# Reading a Minibinder Interface on EXORDIUM-like 6

We begin with a 98-residue minibinder that lays a helix and a strand against its target, Protein EXORDIUM-like 6 (EXL6) from Arabidopsis thaliana.

Target sequence: REPPSQIPNGTLDLSLLWYGQFTPTQKERVHDFIESLNFDAKEGLDPKVSAWWKVVESYQERFEVKDIYRQKKSNRTVAPRIKVKVVRSYVDEKMKYGKELTMGNGEKLVETAIGNMSKVVPVVLLSAQVRAHGVGFCDGTCQHNALAKIKGQKEPRRYIMVSNPEVECPGECAWPFHTADKGPRGMTYQPASGEVGADALVIQLATGLADLATNPDLTKSLFKSETTPYNDDVKKNHESSSMYIVDPATKCTRVFGSGAFPGFTGRIRVDPITGGAFNSHGINHLKFLIPSIWDPKTKSCWTPM

Starting design: DKITVTVRVTDEGRTKTFKFTVDSPEEMREIMERIREIIEEMNPREVEITIHTSDPELAFMFALEMVEMFRRMGFTEIYIHYKITNGKLTVEVEGERD

This is the structural model for those sequences.
């Protein structure tokens, strides 16, 4: 039997687990970003965070097989919406497993985030004090999408783990709000929220959500080579006997606007009031800098500008 | 390598272009002052400032200075765009105001 989809009826229910200490700005920024994914009001300012999310949603056109869409036939359109909601937010400031997480302890946090909820996607957010081992943080990745076996459940559960890279590897995972490990020294932008750790966290969460939503079961048999992202470095982490799929947001890592190249974000805007760098708008006229995502229709990284 | 700076000021569909060639980074402050003077005198609604250089840190520092100038002058739309053409870096900073 195929496992049940974690995006049933076009809804992505998130269970957030905040591991360690976070500022109010970090928490607000993440919640505001998630709400902005759903925000498509006509009076909202363009380009919108939700326009970026629509590129993610367009991947559902490719997966009209039941693994993405559990409903048989519904009143769905060709490009169904994916509504994102936070249905639980749990805070562990005491860091039950300490500041050094093993893979096993990380999976126990996933279990805690899931609780008794059968259809949520757990998102474990790690504060700046925390190091998670075996995940590859600070070694080419700043967010982790994986499957965990949960005791008492017949199917493995998809989860996202997001590092807050302010202290451990800011040149890799807090760029462009911190000097990059590669590229021009001193090249940084101001975060629109005023906190590096808040806006960098949003970048990594956005990547994780996009990669999850475009490949929810971590399967390679669903994608063709012509639609596969160009990042060949990722193929080593997947089964050799199936088609390799490079996650669409990961393929566009460090691209924030048109004309990006190593060490440079591409075209971006600067808020004249705060000096913060951004490329999109969310709820309440909030400004976000979000990463690009591969658009298979144009065969390029989709950028807000 | 020479550093070139192009300033395009536009008002009501009419554009004027000013070009500067700089032999050293030390001359950049003088160019930034000249740009400020041009914008103050002409009071344009749109300004595009382009720097061509092989020094990306200089280009970025220049871009940030122009952004700060635009903010002080009341520009409400501010953009930064980097391009590489034939191995040479071009940085454009654009400002618009009413």
């Amino acid at each position: 039997r195929e496992p049940p989809s974690q995006i049933p009826n076009g809804t992505l229910d998130l269970s957030l687990l905040w591991y360690g200490q976070f500022t109010p700005t970090q928490k607000e920024r993440v919640h505001d970003f998630i709400e902005s994914l759903n925000f498509d009001a006509k009076e909202g300012l363009d380009p919108k965070v939700s326009a970026w999310w629509k590129v993610v949603e367009s991947y559902q056109e490719r997966f009209e097989v039941k693994d993405i869409y559990r409903q048989k036939k519904s009143n769905r359109t060709v490009a169904p919406r994916i509504k994102v909601k936070v249905v639980r937010s749990y805070v562990d400031e005491k860091m039950k497993y300490g500041k050094e997480l093993t893979m096993g302890n990380g999976e126990k946090l996933v279990e805690t985030a899931i609780g008794n909820m059968s259809k949520v996607v757990p998102v474990v957010l790690l504060s700046a004090q925390v190091r998670a081992h075996g995940v590859g943080f600070c070694d080419g990745t700043c967010q982790h999408n994986a499957l965990a076996k949960i005791k008492g459940q017949k199917e493995p559960r998809r989860y996202i783990m997001v590092s807050n890279p302010e202290v451990e590897c800011p040149g890799e995972c807090a760029w462009p709000f911190h000097t990059a490990d590669k590229g021009p020294r001193g090249m940084t932008y101001q975060p629109a929220s005023g906190e590096v750790g808040a806006d960098a966290l949003v970048i990594q969460l956005a990547t994780g959500l996009a990669d999850l939503a475009t490949n929810p079961d971590l399967t390679k048999s669903l994608f063709k080579s012509e639609t596969t992202p160009y990042n060949d470095d990722v193929k080593k982490n997947h089964e050799s006997s199936s088609m390799y799929i490079v996650d669409p947001a990961t393929k566009c890592t460090r691209v924030f606007g048109s004309g990006a190249f190593p060490g440079f974000t591409g075209r971006i805007r600067v808020d004249p009031i705060t000096g913060g760098a951004f490329n999109s708008h969310g709820i309440n006229h909030l400004k976000f800098l979000i990463p690009s995502i591969w658009d298979p229709k144009t065969k390029s990284c989709w950028t807000p500008m | 390598d020479k550093i070139t700076v192009t300033v395009r000021v536009t008002d009501e569909g009419r554009t004027k272009t000013f070009k500067f060639t700089v032999d050293s980074p030390e001359e950049m402050r003088e160019i930034m002052e000249r740009i400020r003077e041009i914008i103050e005198e002409m009071n344009p609604r749109e300004v595009e400032i382009t720097i061509h250089t092989s020094d990306p840190e200089l280009a970025f520092m220049f871009a940030l200075e122009m952004v700060e100038m635009f903010r002080r002058m009341g520009f409400t739309e501010i953009y930064i765009h980097y391009k590489i053409t034939n191995g040479k870096l071009t940085v454009e900073v654009e400002g618009e105001r009413d």

The binder's strand 4 pairs with a target strand, Ile78 and Ile80 making backbone hydrogen bonds to the target's Val270 and Ile268. On helix 2, Phe60 rests on the target loop from Met187 to Tyr189, while Arg71 hydrogen-bonds to the target backbone at Pro272 and Ile273. Throughout, residues numbered below 100 are the binder's and the rest are the target's.

Every structure here, and every gain, loss or tie, is computed rather than measured.

## Design 1

Relative to the starting design, would E65I and Y82I be expected to raise or lower binding?

Prediction: Raise it, most likely.

On strand 4, Tyr82 touches the target's Met187 and Phe264 and hydrogen-bonds to Tyr189. Ile82 keeps only Phe264, which the binder's Leu89 no longer reaches. Position 65, on helix 2, has no stable contact either way. A compact hydrophobic side chain may suit this aromatic patch, but the contacts alone do not explain the gain. This design becomes the current lead.

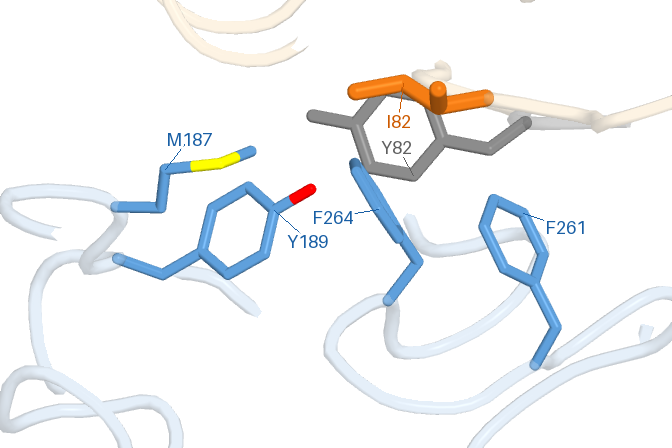
Y82I beside the target's Met187, Tyr189, Phe261 and Phe264, with the old side chain gray, the new one orange and target residues blue. In every panel, a dashed line is a polar contact in that particular model; the text goes by what most predictions agree on, which may be fewer bonds.

## Design 2

How would binding shift if the binder took on M61K and L64M?

Prediction: It would probably not shift.

Both sit on helix 2. Neither Met61 nor Lys61 engages the target steadily, and Met64 leans on the target's Tyr189 as Leu64 does, one greasy side chain apparently standing in for another. Neither change is kept.

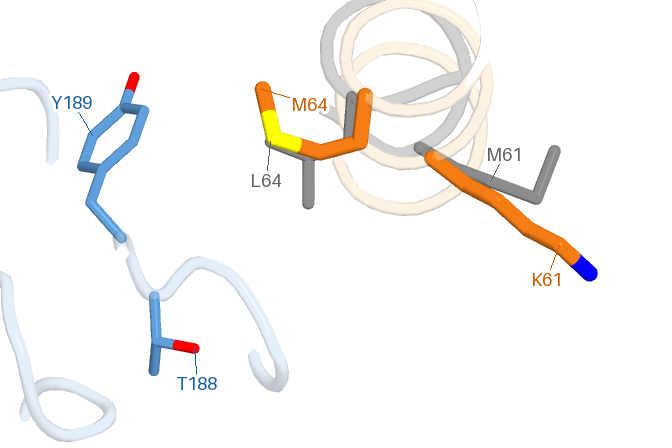
L64M and M61K, with the target's Thr188 and Tyr189.

## Design 3

Does pairing F60M with L64M weaken or strengthen predicted binding?

Prediction: Neither; it holds about steady.

Met60 retains the target's Met187 and Tyr189 but gives up Thr188, while Met64 adds Met187. The flexible methionines seem to cover this loop differently but no better. The current lead stands.

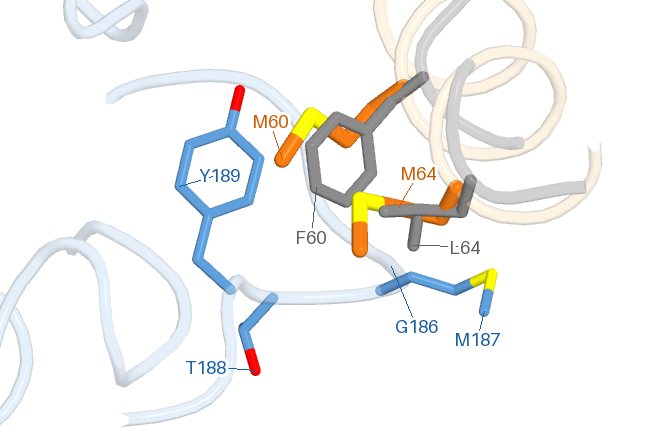
F60M and L64M along the target loop from Gly186 to Tyr189.

## Design 4

How do I65E, V67A, E77W, Y79E and I82Y together change predicted affinity?

Prediction: They probably raise it slightly.

On strand 4, Trp77 lies against the target's Arg269 in place of Glu77's salt bridge, and a broad aromatic ring generally partners arginine well. Glu79 keeps the tyrosine's neighbours and forms a salt bridge to the target's Arg267, while the binder's Glu94 loses its own. Ala67, on helix 2, only grazes the target's Val270. Tyr82 recovers its hydrogen bond to Tyr189, and Glu65 has no stable partner.

No single change can claim the gain. All five pass into the current lead.

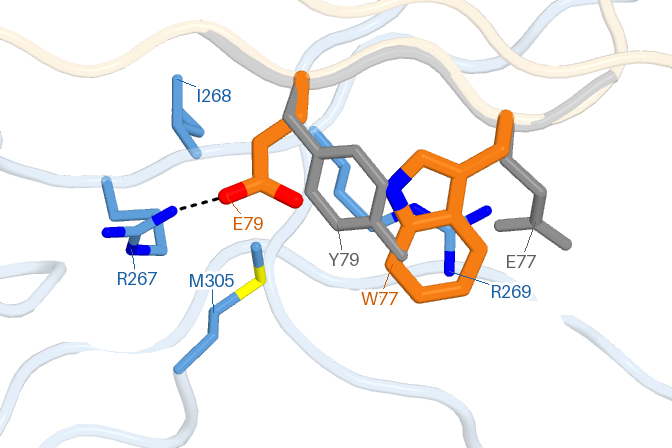
Y79E and E77W, with the target's Arg267, Ile268, Arg269 and Met305.

## Design 5

What effect do M61K, L64M and T85E have on modelled affinity?

Prediction: No discernible effect.

Lys61 on the helix and Glu85 on strand 4 find no lasting partner, and Met64 preserves the contact with the target's Tyr189. Nearby packing shifts a little, with Tyr82 now leaning on Met187, to no evident benefit. The changes are dropped.

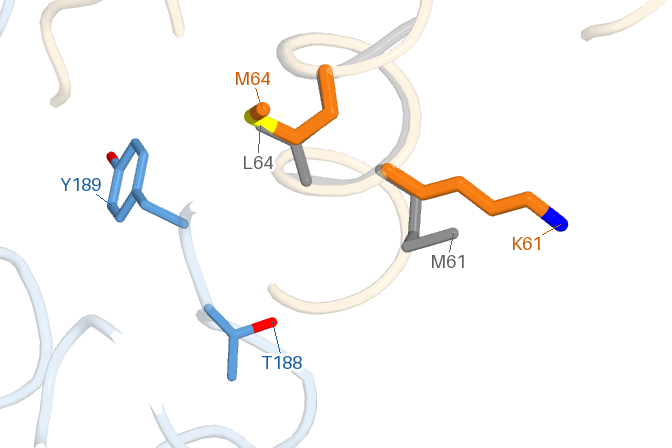
L64M and M61K, shown with the target's Thr188 and Tyr189.

## Design 6

Relative to the current lead, would F60M, E65I and E79Y be expected to raise or lower binding?

Prediction: Lower it, most likely by a large margin.

The binder can no longer be placed reliably, so we cannot read its new contacts. The changes remove Phe60's ring from the target loop and the charge that pairs Glu79 with the target's Arg267. Losing that salt bridge is a plausible cause, though earlier designs dock with Tyr79, so any penalty would depend on its surroundings. We keep the current lead.

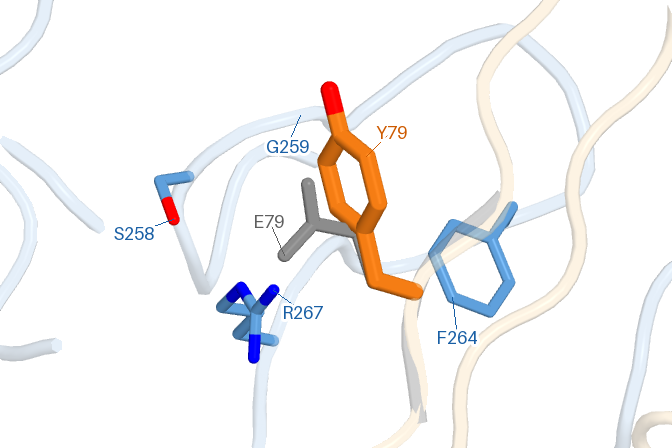
E79Y, with the old binder laid onto the new pose, and the target's Ser258, Gly259, Phe264 and Arg267.

## Design 7

How would binding shift if the current lead took on just M61K and L64M?

Prediction: It would likely weaken slightly.

Position 61 again makes no steady contact, Met64 still meets the target's Tyr189, and Ala67 settles against Val270. Nothing there accounts for the small loss. The pair is set aside.

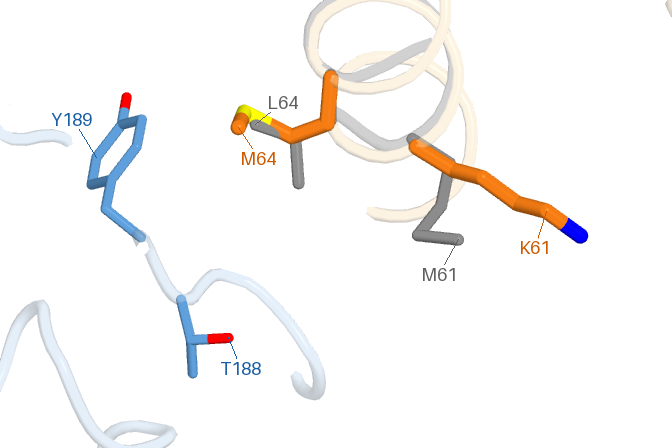
The L64M and M61K side chains, with the target's Thr188 and Tyr189.

## Design 8

Does combining E30R with F60M weaken or strengthen predicted binding?

Prediction: Neither; it stays roughly level.

Position 30, on helix 1, has no stable target contact with either charge. Met60 keeps the target's Met187 and exchanges Thr188 and Tyr189 for Phe264, perhaps an even trade of packing. The current lead is unchanged.

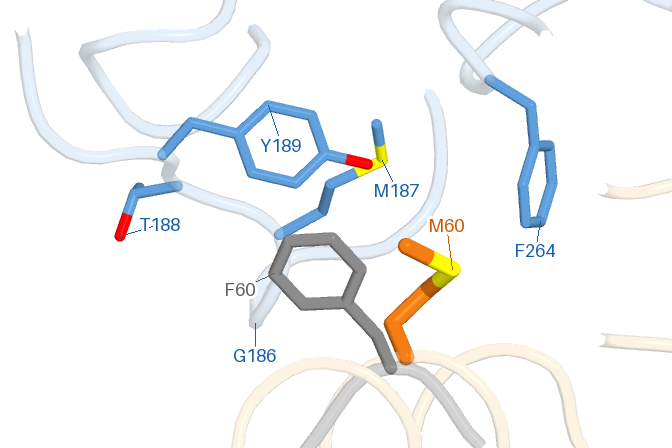
F60M among the target's Gly186, Met187, Thr188, Tyr189 and Phe264.

## Design 9

How do F60M, L64M and Y82I change predicted affinity?

Prediction: They probably raise it slightly.

The methionines divide the target loop, Met60 taking Tyr189 and Met64 moving to Met187. Ile82 gives up the tyrosine's hydrogen bond and its packing with Tyr189 and Phe261, holding only Phe264.

The methionine pair is neutral in Design 3, and Y82I also features in Design 1's gain. That points toward isoleucine without isolating it. All three changes join the current lead.

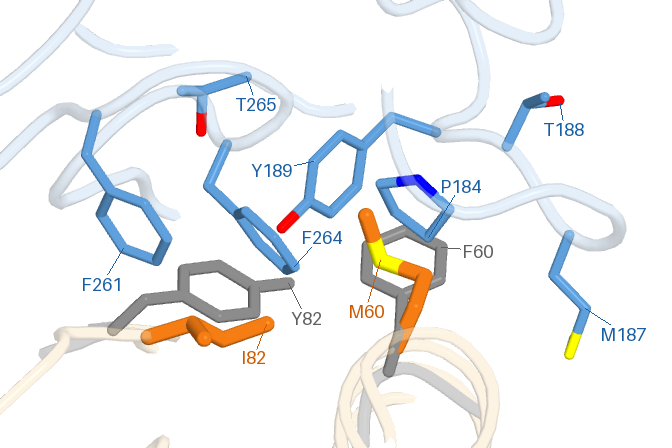
Y82I and F60M, with target residues including Met187, Tyr189, Phe261 and Phe264.

## Design 10

What does A67V do to modelled affinity?

Prediction: Affinity decreases.

Valine presses on the target's Val270, which alanine only brushes. Elsewhere, Ile80 and Ile82 gain Met187, but the target's Arg267 loses its hydrogen bond from His81 and its packing with Glu79. This lone change owns the result: a branched side chain may nudge the neighbouring strand out of its best position, and valine also suits helices less well. Ala67 stays.

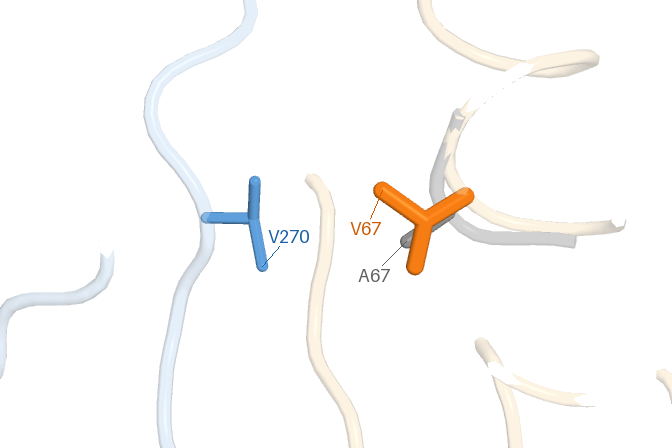
A67V facing the target's Val270.

## Design 11

Relative to the current lead, would E65I be expected to raise or lower binding?

Prediction: Neither; it would likely leave binding unchanged.

Glu65 has no stable partner, and Ile65 merely skims the target's Met187. The position seems peripheral, which suggests that Design 1 owes more to Y82I. Glu65 remains.

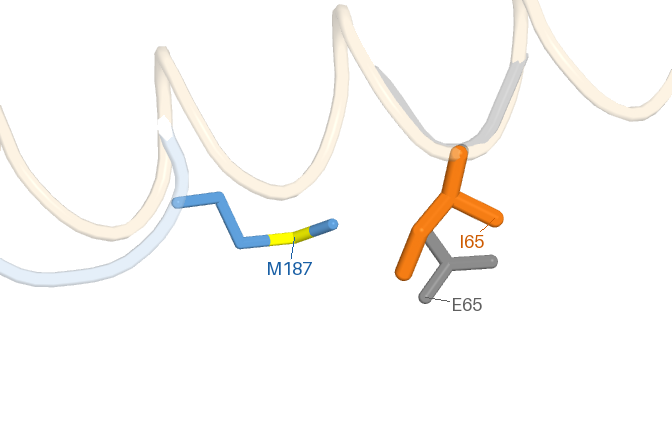
E65I, with the target's Met187.

## Design 12

How would binding shift if the binder took on M61K, E65I and I82Y?

Prediction: It would likely weaken.

In the current lead, Met61 rests on the target's Met187, which Lys61 hardly reaches. Ile65 makes no steady contact. Tyr82 keeps Phe264 and restores the hydrogen bond to Tyr189, so an added hydrogen bond guarantees nothing. The bulkier ring, the lost methionine packing or both may be responsible. None of the changes is kept.

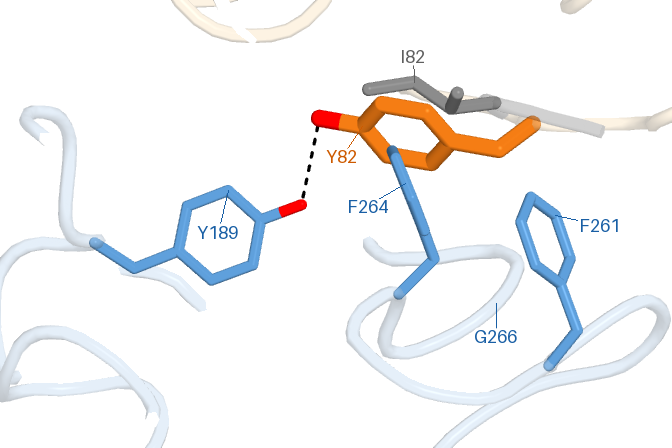
I82Y beside the target's Tyr189, Phe261, Phe264 and Gly266.

## Design 13

Do R71N, I78F and I80A weaken or strengthen predicted binding?

Prediction: They weaken it greatly.

No dependable arrangement of the complex emerges, so we reason from the old contacts. Asparagine is probably too short to copy Arg71's bonds to the target backbone. Ile78 and Ile80 both pack against the target's Val270; a bulky ring at one and a small methyl at the other could spoil that fit and the strand pairing beneath it. We cannot separate these effects, and the current lead stands.

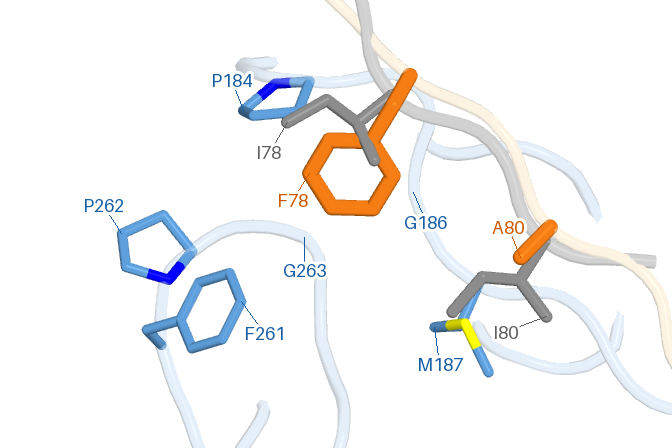
I78F and I80A, with the old binder laid onto the new pose, and target residues including Pro184, Met187 and Phe261.

## Design 14

How do M60F, M61K and M64L change predicted affinity?

Prediction: They probably leave it unchanged.

Phe60 spreads beyond the target's Tyr189 to Pro184, Met187, Thr188 and Phe264. Lys61 holds Met187, presumably through its hydrocarbon stem, and Leu64 returns to Tyr189. Broader contact brings no advantage, suggesting a tolerant surface. The changes are not adopted.

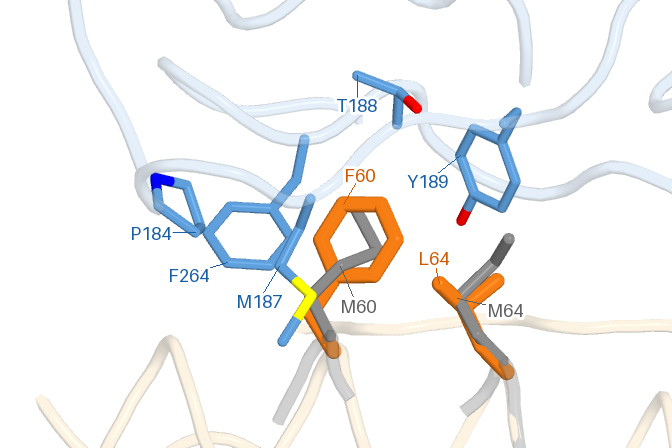
M60F and M64L, with the target's Pro184, Met187, Thr188, Tyr189 and Phe264.

## What EXL6 asks of a binder

Design 9 is the best overall and is predicted to bind far better than the start. It carries F60M, L64M, V67A, E77W, Y79E and Y82I.

Final design: DKITVTVRVTDEGRTKTFKFTVDSPEEMREIMERIREIIEEMNPREVEITIHTSDPELAMMFAMEMAEMFRRMGFTWIEIHIKITNGKLTVEVEGERD

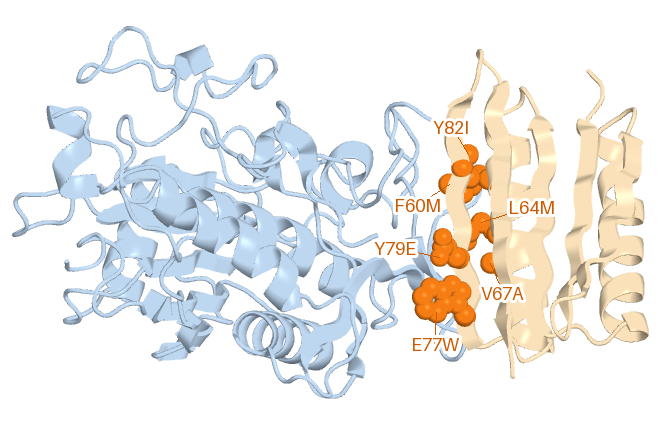
The final complex, with the target pale blue, the binder pale orange and side chains that differ from the start as orange spheres.

The predictions favor an interface built on strand pairing, with branched hydrophobic Ile78 and Ile80 against the target's Val270 and a long Arg71 reaching the backbone of Pro272 and Ile273. The best design meets the target's Arg269 with aromatic Trp77, and Arg267 with acidic Glu79 and hydrogen-bonding His81. Aliphatic Ile82, Ile84 and Leu89 cover the target's Phe264 and Phe261, with isoleucine apparently preferable to tyrosine at 82.

On helix 2, the predictions favor a small alanine at 67 and generally accept phenylalanine or methionine at 60 and leucine or methionine at 64. Changes at 30, 65 and 85 show no clear benefit. They argue against valine at 67 in the final setting, offer no reason for lysine at 61, and most strongly disfavor the combined changes that remove Glu79 or disturb Arg71, Ile78 and Ile80.